# Side-chain replacements in a minibinder against archaeal trehalose synthase

The target was trehalose synthase from Archaea.

Target sequence: MPNGIDGKIISGIKPSIHKCDVIFVGRLIKEKNADVLIKAIGNARKTLPEIKCHIIGDGPEREKLTSLVSECGLTNNVRFFGFMDHMEVIALIKSSKALVLPSEREGFGMVVIEAYACGVPVVTVRSPRNAASELVNEKTGFVVNLDDRELGETICILMKDAELRKKMSSAALETSKAYDWDKISGQLISVYGKLHPELAGIQVNGV

Starting binder sequence: HSLEDIDISKFSPIERFLFLYALYVFLQHLSDDDRIELLRYFFKRFGEKYRVFFEKIAEEFGLDPEDIFSAAQ

Predicted complex (target, then binder):
């Protein structure tokens, strides 16, 4: 069982002292749409002037995104953390109220599973190349259009309704535990064994 | 029991993603030829919705994604 998705390891990580309302975790590339999130924070600030957004990661869009935060007057609302190790990322997610993944192209979706293991609801976007949206339903978050106004409205709903967040947190935690790793890895080893019978007996967790 | 291929429609969403993660971990122990073979097999079953996963895995291992996708014949 990889440590990055082990619920027992994640549950033992202490929340960060750096609290926020909204967290983004990912490379700062165009398809991750951190600019749409920044604009959505600008929209949400109109009714939530103290809203805090943490952006974890780095990449070629960093300078454009920093300039956008300044242009929108959001330097007291949006903080960039740069690259963080996995344990620190988990600690920061635990200290957030929602994770926003506005990615048009998402293949792994591991940050969604990590957020769920932290009891944090997820907002993502509807896109044919965002497979991670399949992890998000009405019990654990929102799937919205890639639109800064709609995203900002959804953020406001989540920030203003603590009972909704509590229900979604519980559903997220339940979802993060709803699998059997030995069954999953066994199915994979079975397929490989059919393709390569000479290698039968190799285990994913034991190499 | 059956010699049937894996049917991912029977997987929950979290099971699909964790299966793909298990695949990623397993591929680290294989040759490039075995990696391409296994990625072709699972791309065919997971489908276009998951193309970005397979693109990023191919990139990580220095493989040409078209070797994975063109095997749809």
């Amino acid at each position: 069982m990889p440590n990055g998705i082990d619920g027992k390891i994640i549950s033992g990580i202490k929340p960060s002292i750096h609290k926020c309302d909204v967290i983004f975790v990912g490379r700062l590339i165009k398809e991750k749409n951190a600019d749409v999130l920044i604009k959505a924070i600008g929209n949400a600030r109109k009714t939530l002037p103290e809203i805090k957004c943490h952006i974890i990661g780095d990449g070629p869009e960093r300078e454009k995104l920093t300039s956008l935060v300044s242009e929108c007057g959001l330097t007291n609302n949006v903080r960039f953390f740069g690259f963080m190790d996995h344990m620190e990322v988990i600690a920061l997610i635990k200290s957030s109220k929602a994770l926003v993944l506005p990615s048009e192209r998402e293949g792994f979706g591991m940050v969604v599973i990590e957020a769920y293991a932290c009891g944090v609801p997820v907002v993502t976007v509807r896109s044919p190349r965002n497979a991670a949206s399949e992890l998000v339903n009405e019990k654990t978050g929102f799937v919205v259009n890639l639109d800064d106004r709609e995203l900002g409205e959804t953020i406001c709903i989540l920030m203003k309704d603590a009972e909704l967040r509590k229900k979604m947190s519980s559903a997220a935690l339940e979802t993060s535990k709803a699998y059997d790793w030995d069954k999953i890895s066994g199915q994979l080893i079975s397929v490989y064994g059919k393709l390569h019978p000479e290698l039968a007996g190799i285990q994913v967790n034991g190499v | 029991h059956s010699l049937e291929d894996i049917d991912i429609s029977k997987f929950s969403p979290i099971e699909r993603f964790l299966f793909l993660y298990a695949l990623y971990v397993f591929l680290q122990h294989l040759s490039d030829d075995d990696r391409i073979e296994l990625l072709r097999y699972f791309f065919k079953r997971f489908g276009e919705k998951y193309r970005v996963f397979f693109e990023k895995i191919a990139e990580e291992f220095g493989l040409d994604p078209e070797d994975i996708f063109s095997a749809a014949q």

Every structure and binding outcome described here was predicted by computation rather than measured.

## 1. R16->A

Binder replacement R16->A, in helix 1, was predicted to weaken binding greatly. The arginine had formed a salt bridge with target E134, which alanine cannot do, and the new design could not be placed reliably on the target. This suggested that a positive partner for E134 mattered.

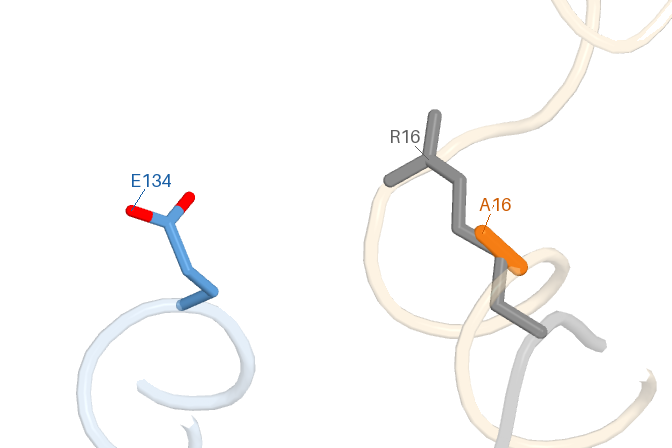
R16->A beside target E134, with the old side chain in gray, the new one in orange and the target in blue. Each close-up shows one of several predicted models, with close polar atoms joined by dashes; the discussion ignores those that don't recur across predictions.

## 2. F53->K

In helix 3, F53->K was predicted to be neutral and was not kept. Phenylalanine had rested on target G107 and F108, whereas lysine paired with target E134, and binder R16 lost its own salt bridge to that residue. One charged partner may simply have substituted for another.

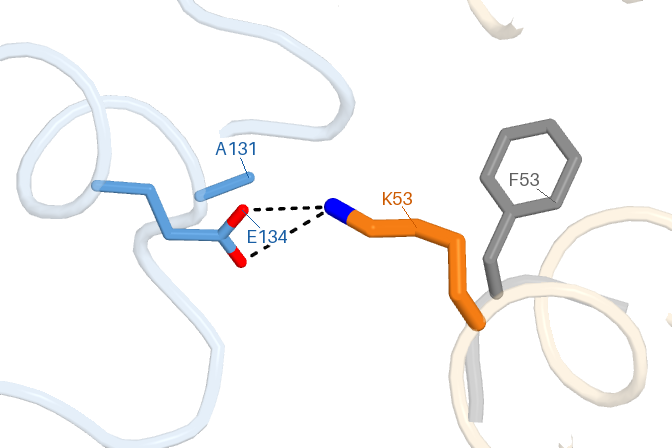
F53->K near target A131 and E134, with the old binder superimposed on the new pose.

## 3. A22->V and V52->Y

Predicted affinity fell sharply when A22->V in helix 1 was combined with V52->Y in helix 3. In the parent sequence, A22 met target W181 and V52 lay against the target loop from R105 to G107. No dependable binding arrangement emerged. Added bulk could have crowded either site, but the two effects were not separated.

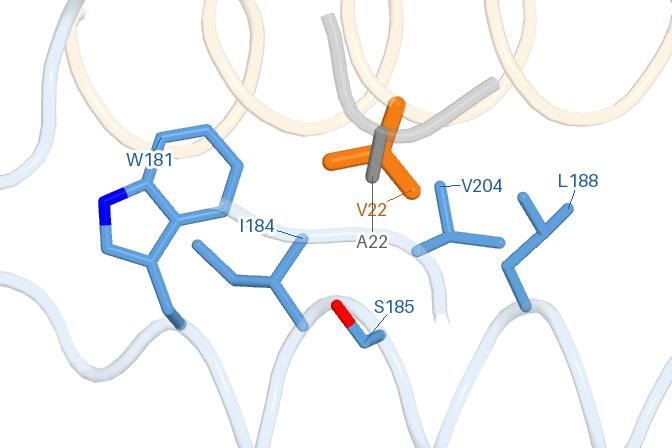
A22->V among target W181, I184, S185 and L188.

## 4. A22->L and K56->Y

The design with A22->L in helix 1 and K56->Y in helix 3 scored below the parent sequence. Leucine kept alanine's contact with target W181 and reached I184, S185 and L188. Tyrosine removed a positive charge near target R27 and settled against F108. However, binder L18 lost target I184 and binder Y21 lost target W181, so the new packing may have displaced more useful contacts.

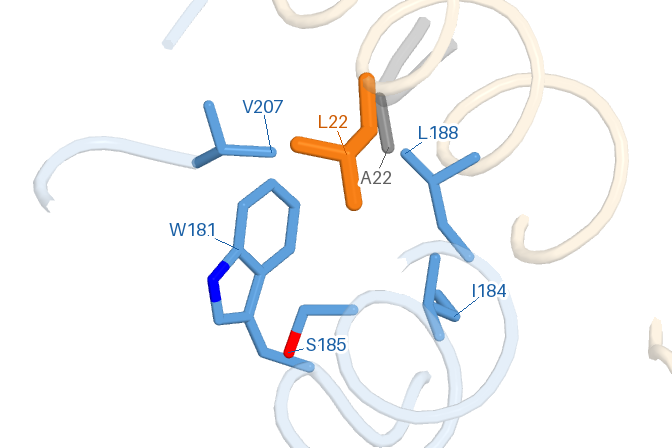
A22->L with target W181, I184, S185 and L188.

## 5. L18->I and F26->L

Two helix 1 replacements, L18->I and F26->L, together increased predicted affinity and were carried forward. Isoleucine retained target Y179 and I184, gave up I5 and I113, and gained W181. Leucine at position 26 retained target L188 and Y192 while releasing I202 and V204. The reshaped nonpolar face perhaps fitted the target helix better, although neither replacement could be credited alone.

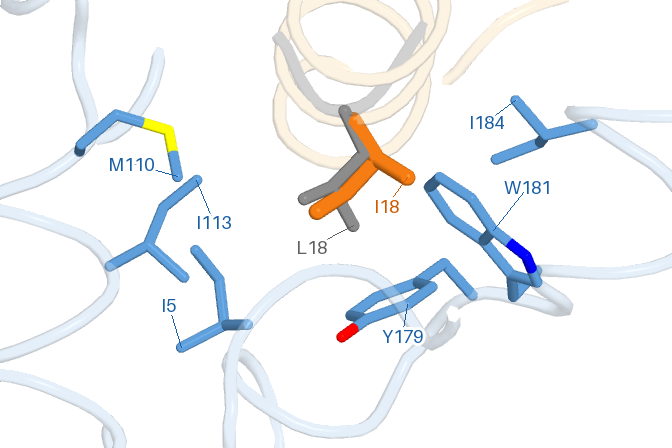
L18->I among target I5, I113, Y179, W181 and I184.

## 6. L23->K

L23->K, in helix 1, was predicted to be strongly deleterious relative to the new parent sequence. Leucine had made a hydrophobic contact with target L188, and with lysine the binder's placement became uncertain. The cost of burying a charge against a nonpolar surface was a likely cause.

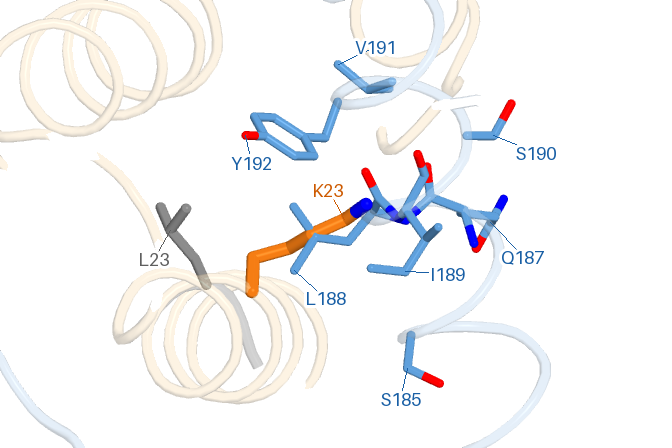
L23->K overlaid on the earlier design's pose, near target L188, V191 and Y192.

## 7. Y21->H and Y41->L

Predicted affinity was essentially unchanged by Y21->H in helix 1 with Y41->L in helix 2, and neither was retained. Histidine preserved contacts with target M110 and W181 but not M1. Leucine only grazed target V191 and L195, where Y41 had packed. Neither tyrosine appeared indispensable.

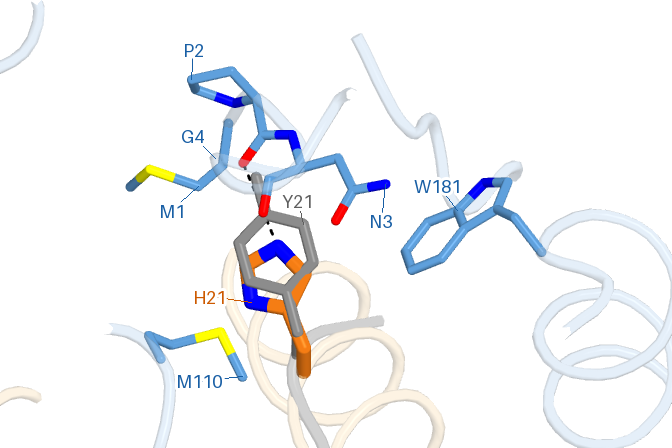
Y21->H near target M1, M110 and W181.

## 8. V52->K

With V52->K in helix 3, the design scored far below the parent sequence. Valine had nestled against target R105, E106, G107 and R129, and the lysine variant yielded no trustworthy complex. A long, positive side chain was probably ill suited to a site flanked by two arginines.

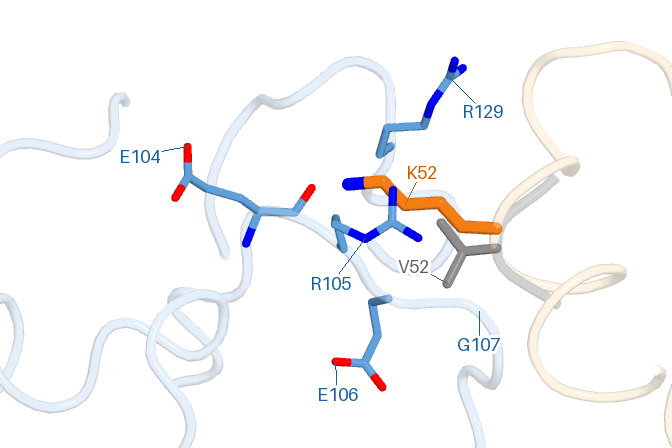
V52->K overlaid on the earlier design's pose, beside target R105, E106, G107 and R129.

## 9. F17->R and I18->A

The helix 1 pair F17->R and I18->A caused a large decrease in predicted affinity. Phenylalanine had contacted target F108, G109, A131, A132 and L135. Arginine lost G109, A132 and L135 but reached M110 and I113, hydrogen-bonded to the F108 backbone and formed a salt bridge with E134. Alanine kept target Y179 and lost W181 and I184. The new polar bonds apparently did not repay the hydrophobic packing given up across these positions.

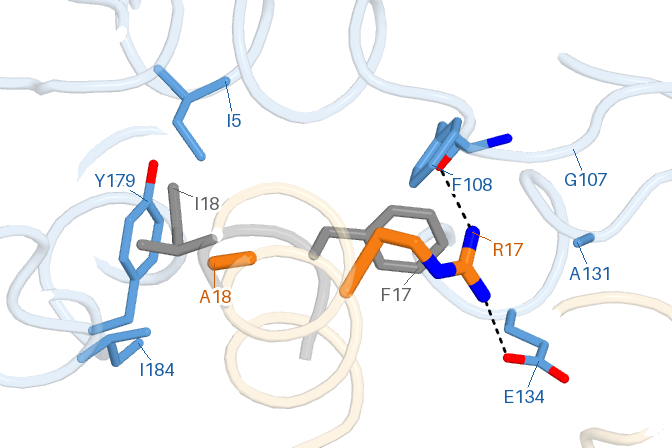
F17->R and I18->A with target F108, A131, E134, Y179 and I184.

## 10. V25->H

The helix 1 replacement V25->H scored level with the parent sequence and was set aside. Valine had no consistent target contact in that background, and histidine merely brushed target P2. The position seemed peripheral enough to accept a larger, more polar side chain without benefit or penalty.

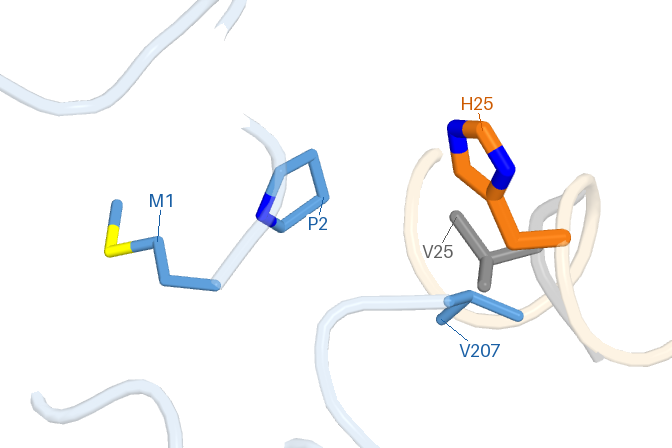
V25->H near target M1, P2 and V207.

## 11. I14->V and Y41->Q

Combining I14->V in helix 1 with Y41->Q in helix 2 was predicted to weaken binding. Isoleucine had spanned target I113, T175, S176, A178 and Y179, of which the shorter valine reached only Y179. Glutamine did not maintain tyrosine's contacts with target V191 and L195. Since reduced packing at position 41 was tolerated in design 7, the loss at position 14 was a plausible cause, but it was not isolated.

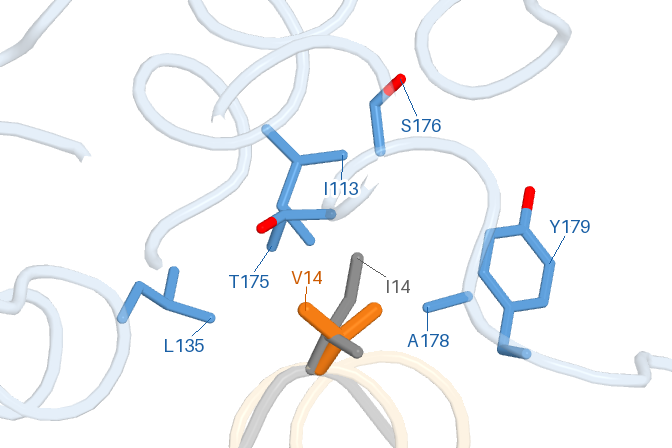
I14->V among target I113, T175, S176, A178 and Y179.

## 12. E15->Y and F19->V

Predicted affinity fell steeply with E15->Y and F19->V, both in helix 1. Tyrosine kept glutamate's contact with target I184 and added Y179. Valine also kept target I184 but fell short of Q187 and L188, which the phenylalanine ring had covered. Uncovering that part of the target helix may have been costly, though the change in size and charge at position 15 could also have contributed.

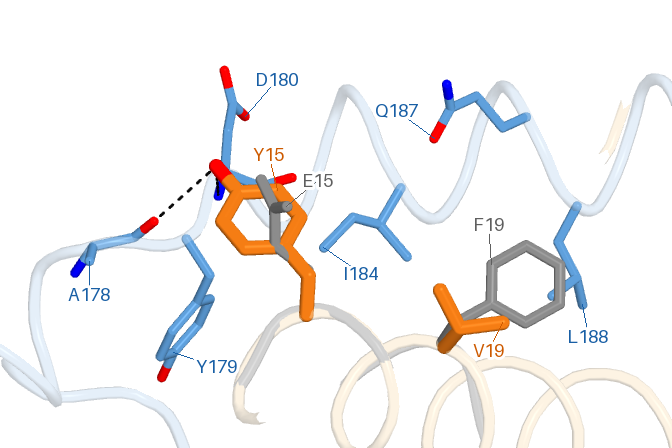
E15->Y and F19->V beside target Y179, I184, Q187 and L188.

## 13. Y21->L and E48->D

Y21->L in helix 1 and E48->D in the loop before helix 3 were jointly predicted to be neutral, leaving the parent sequence in place. Leucine held target M110 and W181 and exchanged M1 for P2, I5 and F108. The shorter aspartate lost the salt bridge to target R129. Either both changes were minor or their effects cancelled.

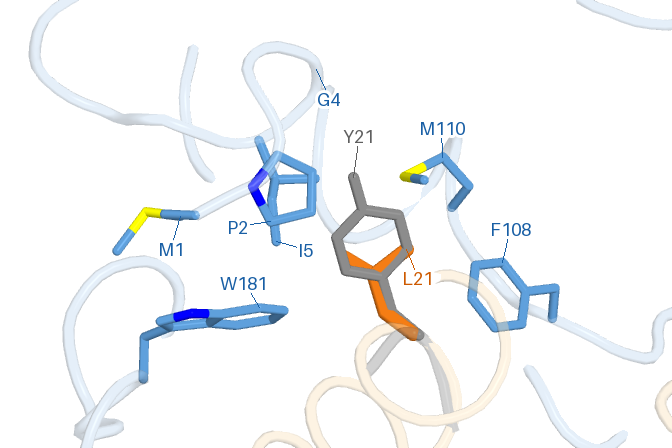
Y21->L with target P2, I5, F108, M110 and W181.

## 14. I6->F

I6->F, in the binder's N-terminal loop, was predicted to strengthen binding and joined L18->I and F26->L in the parent sequence. Isoleucine had touched target V191, whereas phenylalanine made no persistent target contact. Elsewhere, binder E37 gained packing against target L195. These contacts did not clearly explain the improvement, which may have been indirect.

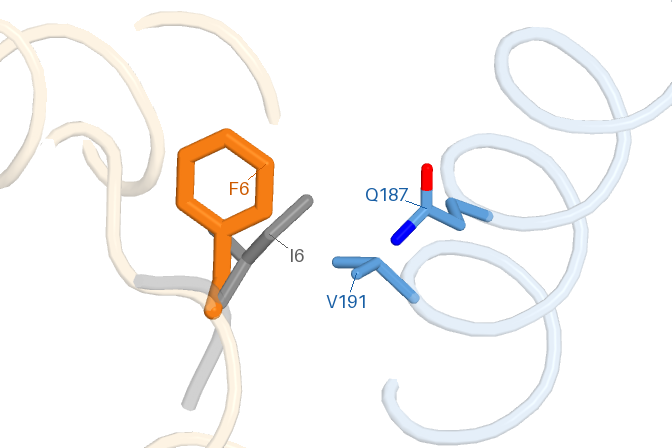
I6->F shown with target Q187 and V191.

## 15. H1->S and A22->Q

A design carrying H1->S at the N-terminus and A22->Q in helix 1 scored below the updated parent sequence. Position 1 had no stable target contact before or after, and glutamine, like alanine, met target W181. Binder L3, E4 and D5 engaged target K194, but binder I14 and D34 lost packing against target A178 and Y192, respectively. This pattern suggested a shift in how the binder sat.

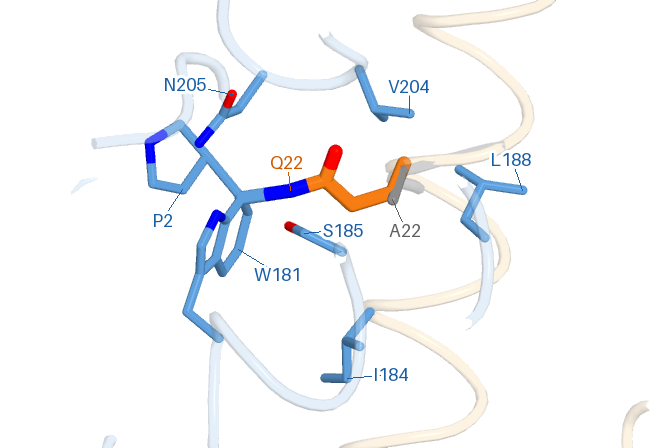
A22->Q near target P2, W181, I184, S185 and L188.

## 16. A22->Q and F53->N

Pairing A22->Q in helix 1 with F53->N in helix 3 was predicted to be highly deleterious. Glutamine stayed against target W181 and added hydrogen bonds to S185. Asparagine traded phenylalanine's packing on target G107 and F108 for a hydrogen bond to the G107 backbone. The salt bridge from binder R16 to target E134 also disappeared, and the new bonds seemed insufficient to offset the losses.

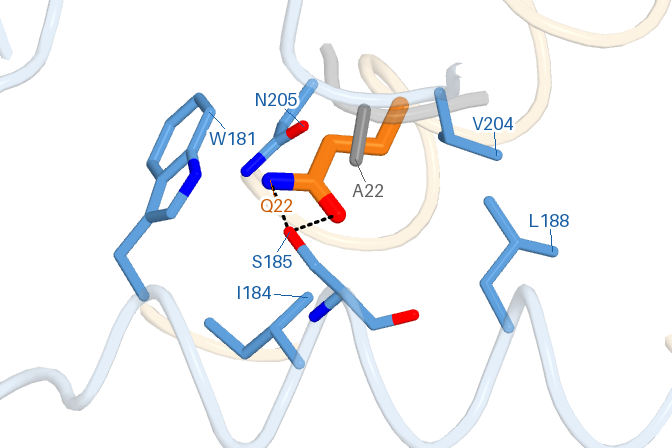
A22->Q with target W181, I184, S185, L188 and V204.

## 17. F53->N

On its own, F53->N in helix 3 decreased predicted affinity, though less than the preceding pair had. Asparagine touched target G107 and bonded to its backbone but lost F108, and binder R16 again parted from target E134. Lysine had incurred similar losses in design 2 while supplying its own salt bridge to E134. The short, uncharged asparagine could not, which may explain the difference.

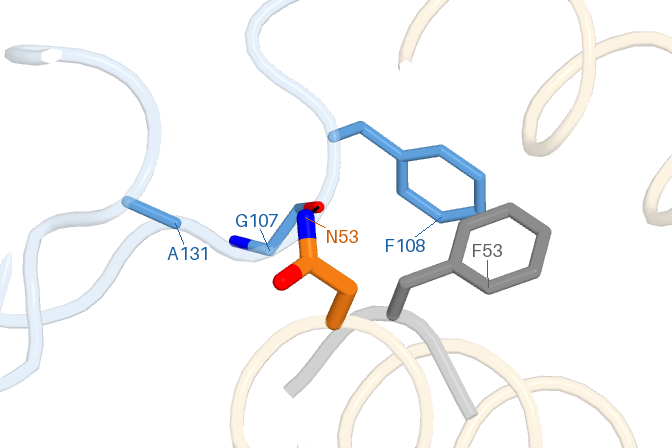
F53->N beside target G107, F108 and A131.

## 18. A22->Q

Predicted affinity fell with A22->Q alone in helix 1. Where alanine had touched only target W181, glutamine also packed against I184 and S185 and hydrogen-bonded to S185. Binder I14 and D34 again lost packing against target A178 and Y192, and binder E48 lost its salt bridge to target R129. The larger side chain probably disturbed the wider fit. Each replacement in design 16 was thus unfavorable by itself, consistent with their larger combined penalty.

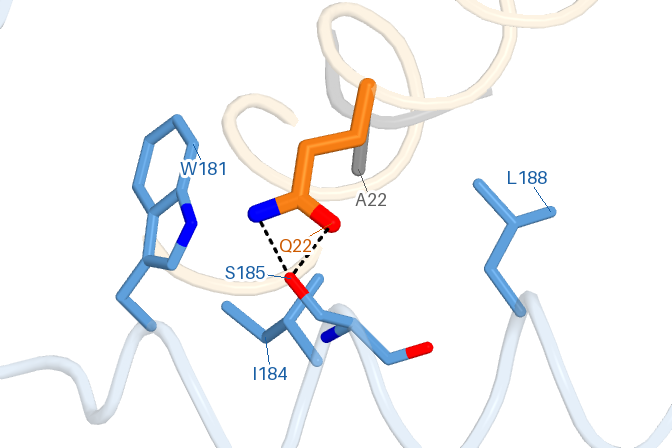
A22->Q among target W181, I184, S185 and L188.

## Final design and target preferences

Design 14, carrying I6->F, L18->I and F26->L, was the best overall. It scored far above the starting sequence, and its interface was predicted with confidence.

Final binder sequence: HSLEDFDISKFSPIERFIFLYALYVLLQHLSDDDRIELLRYFFKRFGEKYRVFFEKIAEEFGLDPEDIFSAAQ

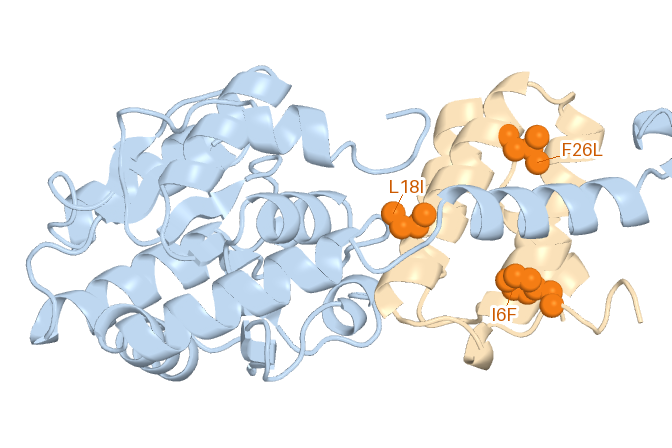
The final complex, with the target in pale blue, the binder in pale orange and side chains that differ from the start as orange spheres.

The predictions favored a hydrophobic face on binder helix 1, with I14 against target I113 and Y179, F17 against A131 and L135, and binder I18, F19, L23 and L26 along the target helix from W181 to Y192. Apart from L23, the evidence for these residues came from paired replacements. Within that face, position 22 did best as alanine, since every design with a larger residue there scored lower.

Around this core, the models favored binder R16 as a positive partner for target E134, a compact, uncharged V52 near target R105 and R129, and phenylalanine at binder position 6 despite its lack of steady contact. Binder position 53 accepted phenylalanine against target F108 or lysine paired with E134, while positions 21 and 25 tolerated the changes tried.

The changes to avoid, according to these predictions, were lysine at binder position 23 or 52, asparagine at 53, added bulk at 22, loss of the charge pairing with target E134 and, less certainly, shorter hydrophobic side chains at 14, 18 and 19. Extra contacts or hydrogen bonds at one site were no guarantee of higher predicted affinity.